The starting design, an antibody Fv, sat across the helices, strands and an adjoining loop of the SEA domain of mouse uromodulin-like 1. All structures were computed rather than measured, as was every judgment of whether a replacement strengthened, weakened or preserved binding.

Target: DAQVFQVTIRIMDRNLTEQILDCSSGEFWNFSRQLFHEVQNSFPQAISDLYRQGRLRMQIVSLQAGSLVVTLRLTLQDPDFSVGVHTLTPMLPVLSVSNVFQVDQQRTFVQDWDE

Starting design: VH: QVQLQQSGPRLVRPSQTLSLTCAISGDSVSSTGASWSWIRQSPSRGLEWLGRTFYFNKWRDDYAVSVKSRITVNPDTSRNQFTLQLNSVTPEDTALYYCARLDGFVYESGSYFDYWGQGTLVTVSS VL: QSALTQPASVSGSPGQSITISCTGTSSDVEGFELVSWYQQHPDKAPKVLLYEVSIRPSGVSSRFSGSKSGNTASLTISGLQAEDQADYHCSSIIGPTNTVFGGGTKLTVL

Computed backbone of the complex, before any changes:
């Protein structure tokens, strides 16, 4: 069974541009690679283990204005333990001290996927 | 569960336009994080990705360089389907055509084609 | 020509392990970390076995495993069974958005 979460990240030192919205552009490719590395590095150990086992997938599902607001969908496949929003929230302070992005902690959060 | 059902003609004359339709059930063509592709298969070239359409802030398309001048892939949200148009066909376009869903459109996070249509063998012959 | 090269055929006996290779041959093949493998039985659509080199989606047997060294990805099938007789395709990405497939490998179980 799959469990699905949303991670919303507000990045203050990036802007919404036509290039970053174009999924075929080098700008999107470079941004998404940097973002995924930073998010992966922010995971608590149990979540990082699931990611390395291929049991957690990350997808960018929207980019919106507000400096830059990223919505990620995290999908967990058949986890061996109970996972909830509280399992993921420890990633947020780690993202807030990123060397790559200026993250607005007040506008960065995790919730169950419900849309 | 997602199902993809293809329809369209099986015989097309050279220089005409090949048109195929892929109807989607169990998902929406505008679904966030999915993309909708056409892939064809022939004995001489194997599997060949042709192009896709998807919604990300607006509708977008990507096409293989080999067919980019002749191809259009269009969504139809009212009928929950997407279509392939391939113009100016030649006998080299004879192939088994599949539609397929990619669960995602960001390549670094484990995207693969998880649902495929049944296939439509299209012959281009006079 | 495909940017991904696979052997045209391989064969093995029941119970053995076999390996199918997929080699990038073009400077345009980026992100070889994104190789996927598909199994295709006659008259059927392909079915994914592995993605991101070595990751199995739910429901795929652990007899299928993958690895990569340099520009070559490998699919290994252990404990070969008759139902493994099929065509096998690798795929990867050329440039930011283009998917490419290898030429396919026909596996015969003897």
């Amino acid at each position: 069974d799959a469990q699905v979460f949303q991670v919303t990240i507000r990045i203050m030192d990036r802007n919404l541009t036509e290039q970053i919205l174009d999924c075929s552009s080098g700008e999107f490719w470079n941004f998404s690679r940097q973002l995924f590395h930073e998010v992966q590095n922010s995971f608590p150990q149990a979540i990082s283990d699931l990611y390395r086992q291929g049991r957690l997938r990350m997808q960018i599902v929207s980019l919106q204005a507000g400096s830059l607001v990223v919505t990620l969908r995290l999908t967990l496949q058949d986890p061996d333990f109970s996972v909830g929003v509280h399992t993921l929230t420890p990633m947020l302070p780690v993202l807030s001290v990123s060397n790559v992005f200026q993250v607005d902690q007040q506008r960065t959060f995790v919730q169950d996927w419900d849309e | 569960q997602v199902q993809l059902q293809q329809s369209g003609p099986r015989l097309v004359r050279p220089s005409q336009t090949l048109s195929l339709t892929c109807a989607i059930s169990g998902d929406s063509v505008s679904s966030t994080g999915a993309s909708w592709s056409w892939i064809r298969q022939s004995p001489s070239r194997g599997l060949e990705w042709l192009g896709r359409t998807f919604y990300f802030n607006k509708w977008r398309d990507d096409y293989a360089v080999s067919v980019k001048s002749r191809i259009t892939v269009n969504p139809d949200t009212s009928r929950n389907q997407f279509t392939l148009q391939l113009n100016s066909v030649t006998p080299e376009d004879t192939a088994l055509y599949y539609c397929a869903r990619l669960d995602g459109f960001v390549y670094e996070s484990g995207s693969y084609f998880d649902y495929w249509g049944q296939g439509t063998l299209v012959t281009v012959s006079s | 020509q495909s940017a991904l090269t696979q052997p045209a055929s391989v064969s093995g006996s029941p119970g053995q392990s076999i390996t199918i290779s997929c080699t990038g041959t073009s400077s345009d093949v980026e992100g070889f970390e994104l190789v996927s493998w598909y199994q295709q039985h006659p008259d059927k659509a392909p079915k994914v076995l592995l993605y991101e080199v070595s990751i199995r989606p739910s429901g795929v047997s652990s007899r299928f495993s993958g690895s990569k060294s340099g520009n070559t990805a490998s699919l290994t099938i252990s404990g070969l069974q008759a139902e493994d007789q099929a065509d096998y395709h690798c795929s990867s990405i050329i440039g930011p958005t283009n998917t490419v497939f290898g030429g396919g490998t026909k596996l015969t179980v003897l």

Binder residues are marked HC (heavy chain) or LC (light chain), and numbering is sequential along each chain. In CDR-H2, HC F56 lay among target L21, C23, F28 and I60 to L63. In CDR-H3, HC V106 met target F28, F36 and I60, HC Y107 rested on target W29, and HC D103 formed salt bridges with target R57 and R73. The light chain contributed little beyond LC P96 and LC T97 against target S24.

## LC I55Y

With LC I55Y in CDR-L2, the complex was predicted to be less stable. Isoleucine had only grazed target G54, whereas tyrosine packed against it. Elsewhere, HC V106 lost target F28, suggesting that contact at the edge came at a cost to the hydrophobic center.

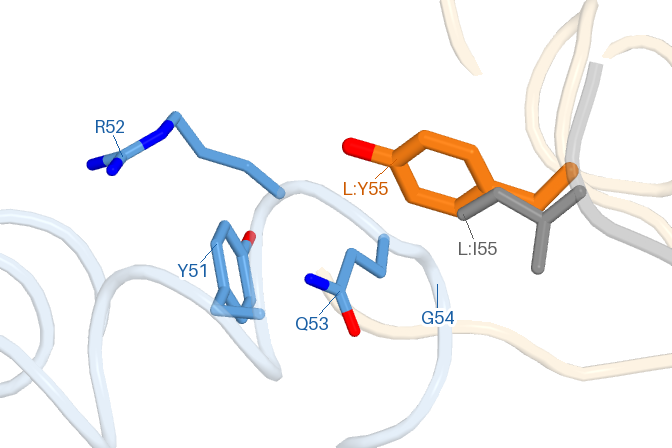
LC I55Y beside target Y51, R52, Q53 and G54, with the old side chain gray, the new one orange and target residues blue. Dashes in these pictures mark polar contacts in a single prediction; a bond that most other predictions lack is treated as absent in the text.

## HC T32V

When HC T32V was made in CDR-H1, predicted binding stayed put. The similarly sized valine kept both the packing against target V61 and the backbone hydrogen bond to target R73, so the threonine hydroxyl appeared dispensable. The replacement was not kept.

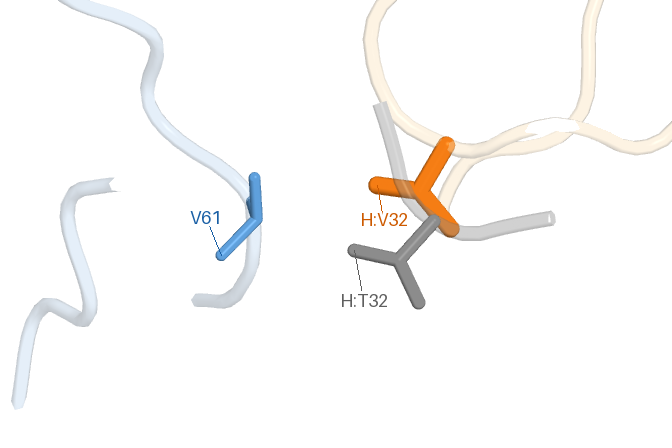
HC T32V beside target V61.

## LC P96N

Grafting LC P96N onto the running best left its modelled grip unchanged. Like proline, asparagine at this CDR-L3 position lay against target S24, and it added a hydrogen bond to that residue's backbone. That bond may only have repaid the cost of shedding water, and proline stayed.

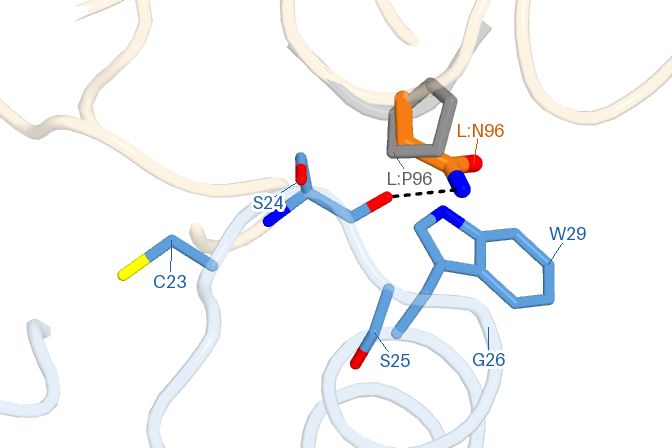
LC P96N beside target C23 to G26 and W29.

## LC Y51E

For the framework replacement LC Y51E, the prediction was worse binding. Tyrosine had only brushed target G54 and R57. The variant could not be placed reliably on the target, so its contacts offered no explanation.

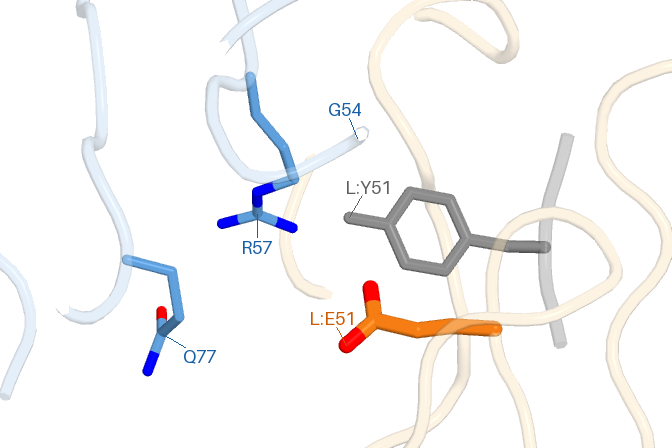
LC Y51E with target G54, R57 and Q77.

## LC I55L

The computed change in binding for LC I55L was a probable decrease. Leucine pressed more closely on target G54 than isoleucine had, while HC T32 lost its packing with target V61 and HC F56 with target I60. As with tyrosine, closer contact here may have unsettled the heavy chain. The starting design remained the running best.

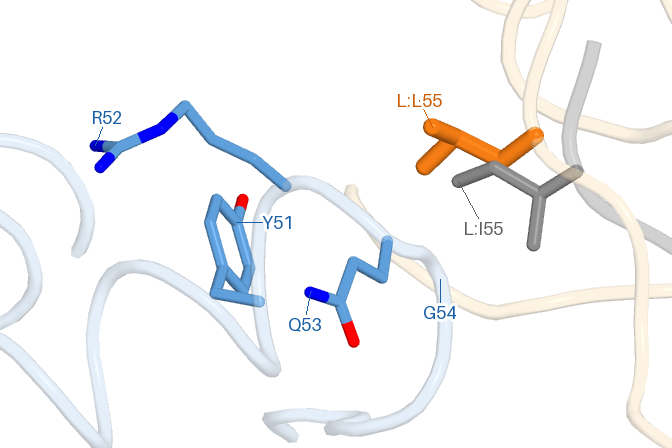
LC I55L beside target Y51, R52, Q53 and G54.

## HC E108W

Set against the running best, the HC E108W variant was superior in predicted binding. Glutamate at this CDR-H3 position had packed only against target F36, whereas tryptophan spanned target W29, S32, R33 and F36. Its broad ring system probably buried more of this aromatic helix face. The replacement was carried forward.

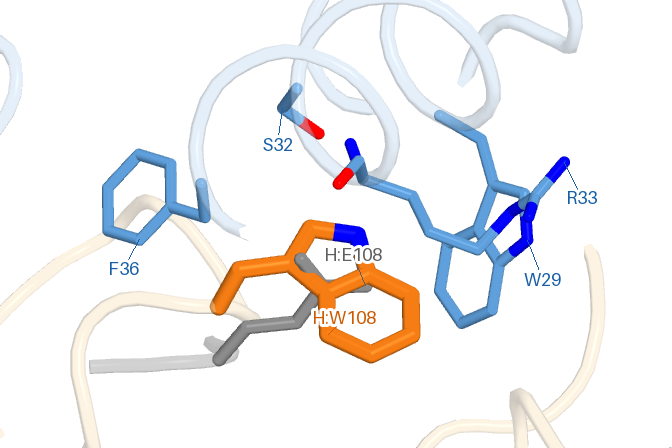
HC E108W with target W29, S32, R33 and F36.

## LC E30V

With LC E30V in CDR-L1, the modelled complex was probably less stable. Valine turned a glancing contact with target W29 into packing, but HC V106 lost target I60. Removing a negative charge near target R33 may also have hurt, and glutamate was retained.

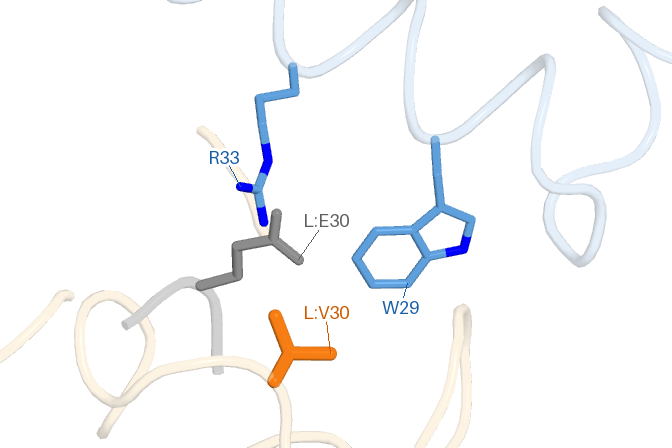
LC E30V near target W29 and R33, with the old binder laid onto the new pose.

## HC G110W

When HC G110W was made in CDR-H3, predicted binding went down. Tryptophan reached target F36, Q40, Y51 and M58, hydrogen bonding to the tyrosine. However, the backbone hydrogen bonds from both HC G110 and HC D103 to target R57 disappeared. Glycine, which was kept, probably allowed a loop shape worth more than the added packing.

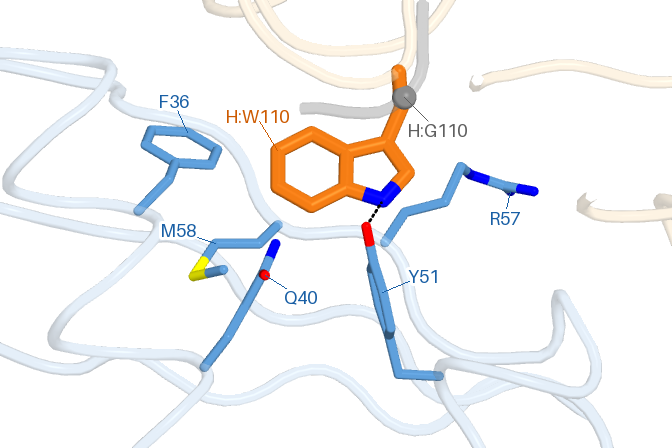
HC G110W with target F36, Q40, Y51, R57 and M58.

## LC G31I

Adding LC G31I to the running best left its computed hold unchanged. Neither residue at this CDR-L1 position made lasting contact with the target, so the extra hydrophobic surface apparently had nothing to cover. The variant was set aside.

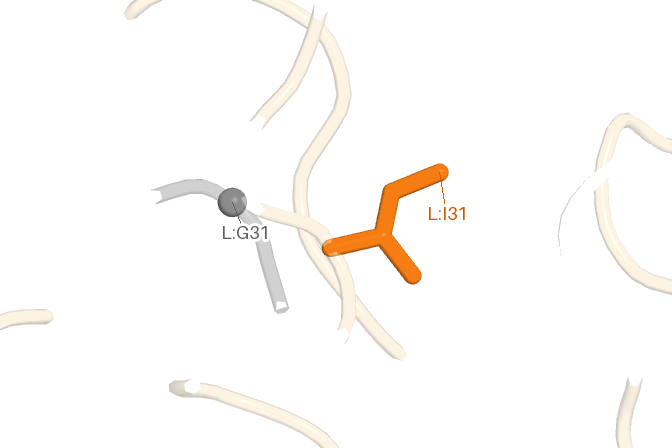
LC G31I, with no target residue close enough to be drawn.

## HC V106D

For HC V106D, the prediction was weaker binding. Valine had nestled among target F28, F36 and I60. Aspartate kept both phenylalanines and hydrogen bonded to target S32, but lost the isoleucine. The new bond probably could not pay for burying a charge in this nonpolar patch, and valine stayed.

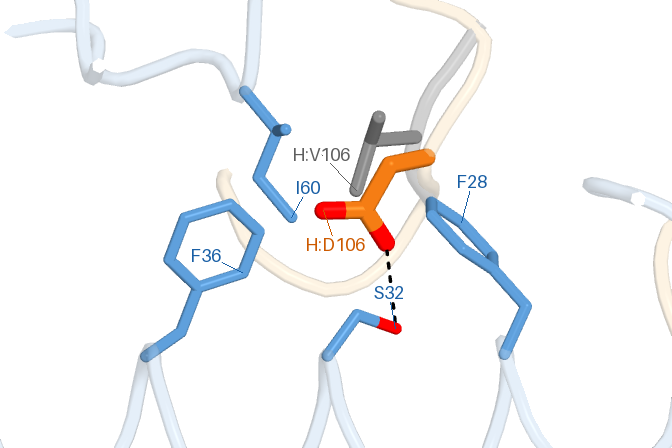
HC V106D with target F28, S32, F36 and I60.

## LC I93Q

The computed change in binding for LC I93Q, in CDR-L3, was an increase. Isoleucine had packed against target W29 in the running best, while glutamine only skimmed it, so the contacts did not explain the gain. The replacement joined HC E108W in the running best.

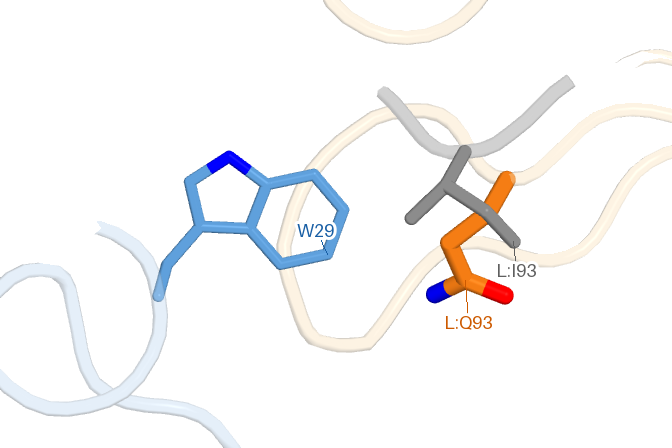
LC I93Q beside target W29.

## HC D103E

Compared with the running best, the HC D103E variant was indistinguishable in predicted binding. Glutamate preserved the salt bridge to target R57 and the side-chain hydrogen bond to target Q59, though the backbone bonds to both were lost. The conserved charge, perhaps helped by a new backbone bond between HC S109 and target M58, seemed sufficient. Aspartate was retained.

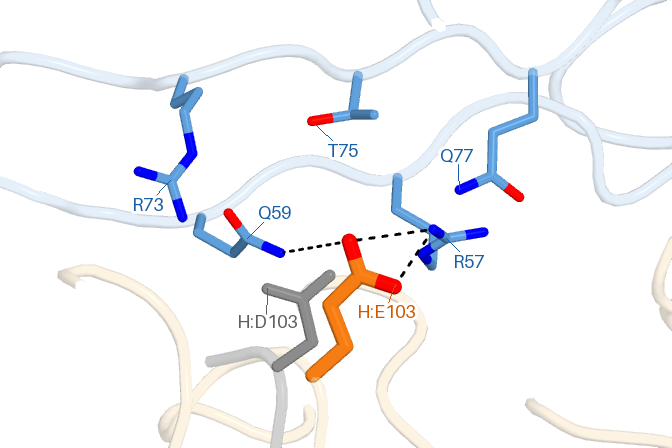
HC D103E with target R57, Q59, R73, T75 and Q77.

## HC W108I

Once the binder acquired HC W108I, the complex was expected to be less stable. Isoleucine contacted target F28 and F36 but gave up target W29, S32 and R33. Hydrophobicity alone apparently could not substitute for tryptophan's reach along the helix.

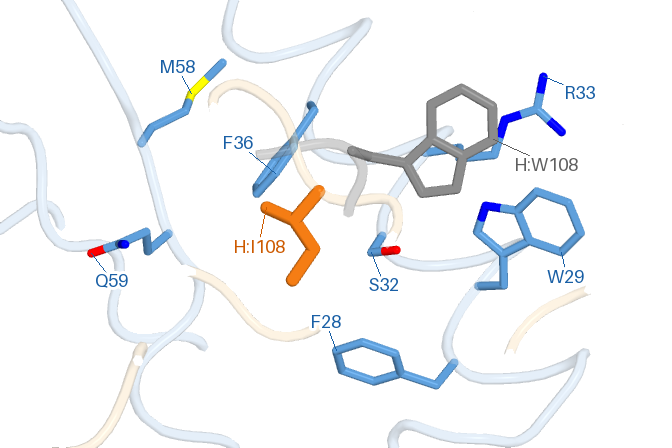
HC W108I with target residues including F28, W29, S32, R33 and F36.

## HC W108Q

Making HC W108Q lowered predicted binding. Of tryptophan's partners, glutamine kept only target F36, just like the original glutamate. Because glutamine is neutral, tryptophan's advantage probably lay in its broad surface more than in the removal of a charge. Tryptophan stayed.

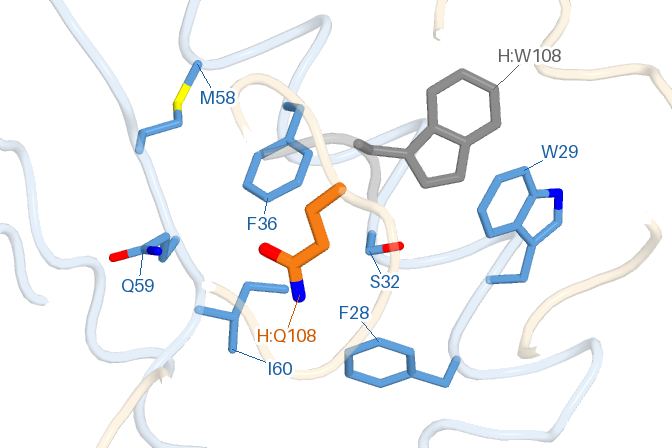
HC W108Q with target residues including F28, W29, S32 and F36.

## HC G33L

Grafting HC G33L onto the running best improved its predicted grip. Glycine at this CDR-H1 position had scarcely reached target Q59, V61 and R73. Leucine packed against target Q59 and R73 and made a backbone hydrogen bond to the former, probably filling unused space over the strands. LC E33 also gained a salt bridge with target R33, although HC T32 and HC N57 lost hydrogen bonds to the target. The replacement was kept.

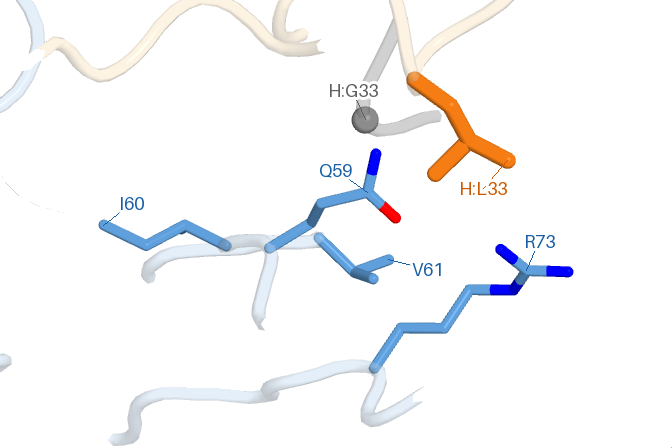
HC G33L with target Q59, I60, V61 and R73.

## The final design and what the predictions favored

The best design overall combined HC E108W, LC I93Q and HC G33L, and was predicted to bind far better than the starting design.

Final design: VH: QVQLQQSGPRLVRPSQTLSLTCAISGDSVSSTLASWSWIRQSPSRGLEWLGRTFYFNKWRDDYAVSVKSRITVNPDTSRNQFTLQLNSVTPEDTALYYCARLDGFVYWSGSYFDYWGQGTLVTVSS VL: QSALTQPASVSGSPGQSITISCTGTSSDVEGFELVSWYQQHPDKAPKVLLYEVSIRPSGVSSRFSGSKSGNTASLTISGLQAEDQADYHCSSQIGPTNTVFGGGTKLTVL

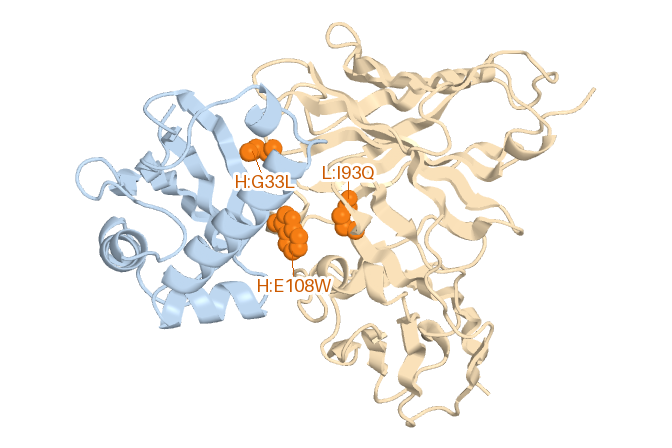
The whole final complex, with the target pale blue, the binder pale orange and the side chains that differ from the start as orange spheres.

The predictions favored an interface carried mainly by the heavy chain: a broad aromatic at HC 108 along target W29 to F36, a nonpolar residue at HC 106 against target F28, F36 and I60, and leucine over glycine at HC 33 beside target Q59 and R73. Target R57 was served by glycine at HC 110 and either acidic residue at HC 103. HC F54, HC F56 and HC F105 covered the region around target C23, although these positions were never varied.

On the light chain, the predictions preferred glutamine to isoleucine at LC 93, and it packed against target W29 in the final model, where LC E30 and LC E33 both paired with target R33. They disfavored a negative charge at HC 106, smaller side chains at HC 108, bulk at HC 110, glutamate at LC 51 and tyrosine at LC 55, and probably also leucine at LC 55 and valine at LC 30.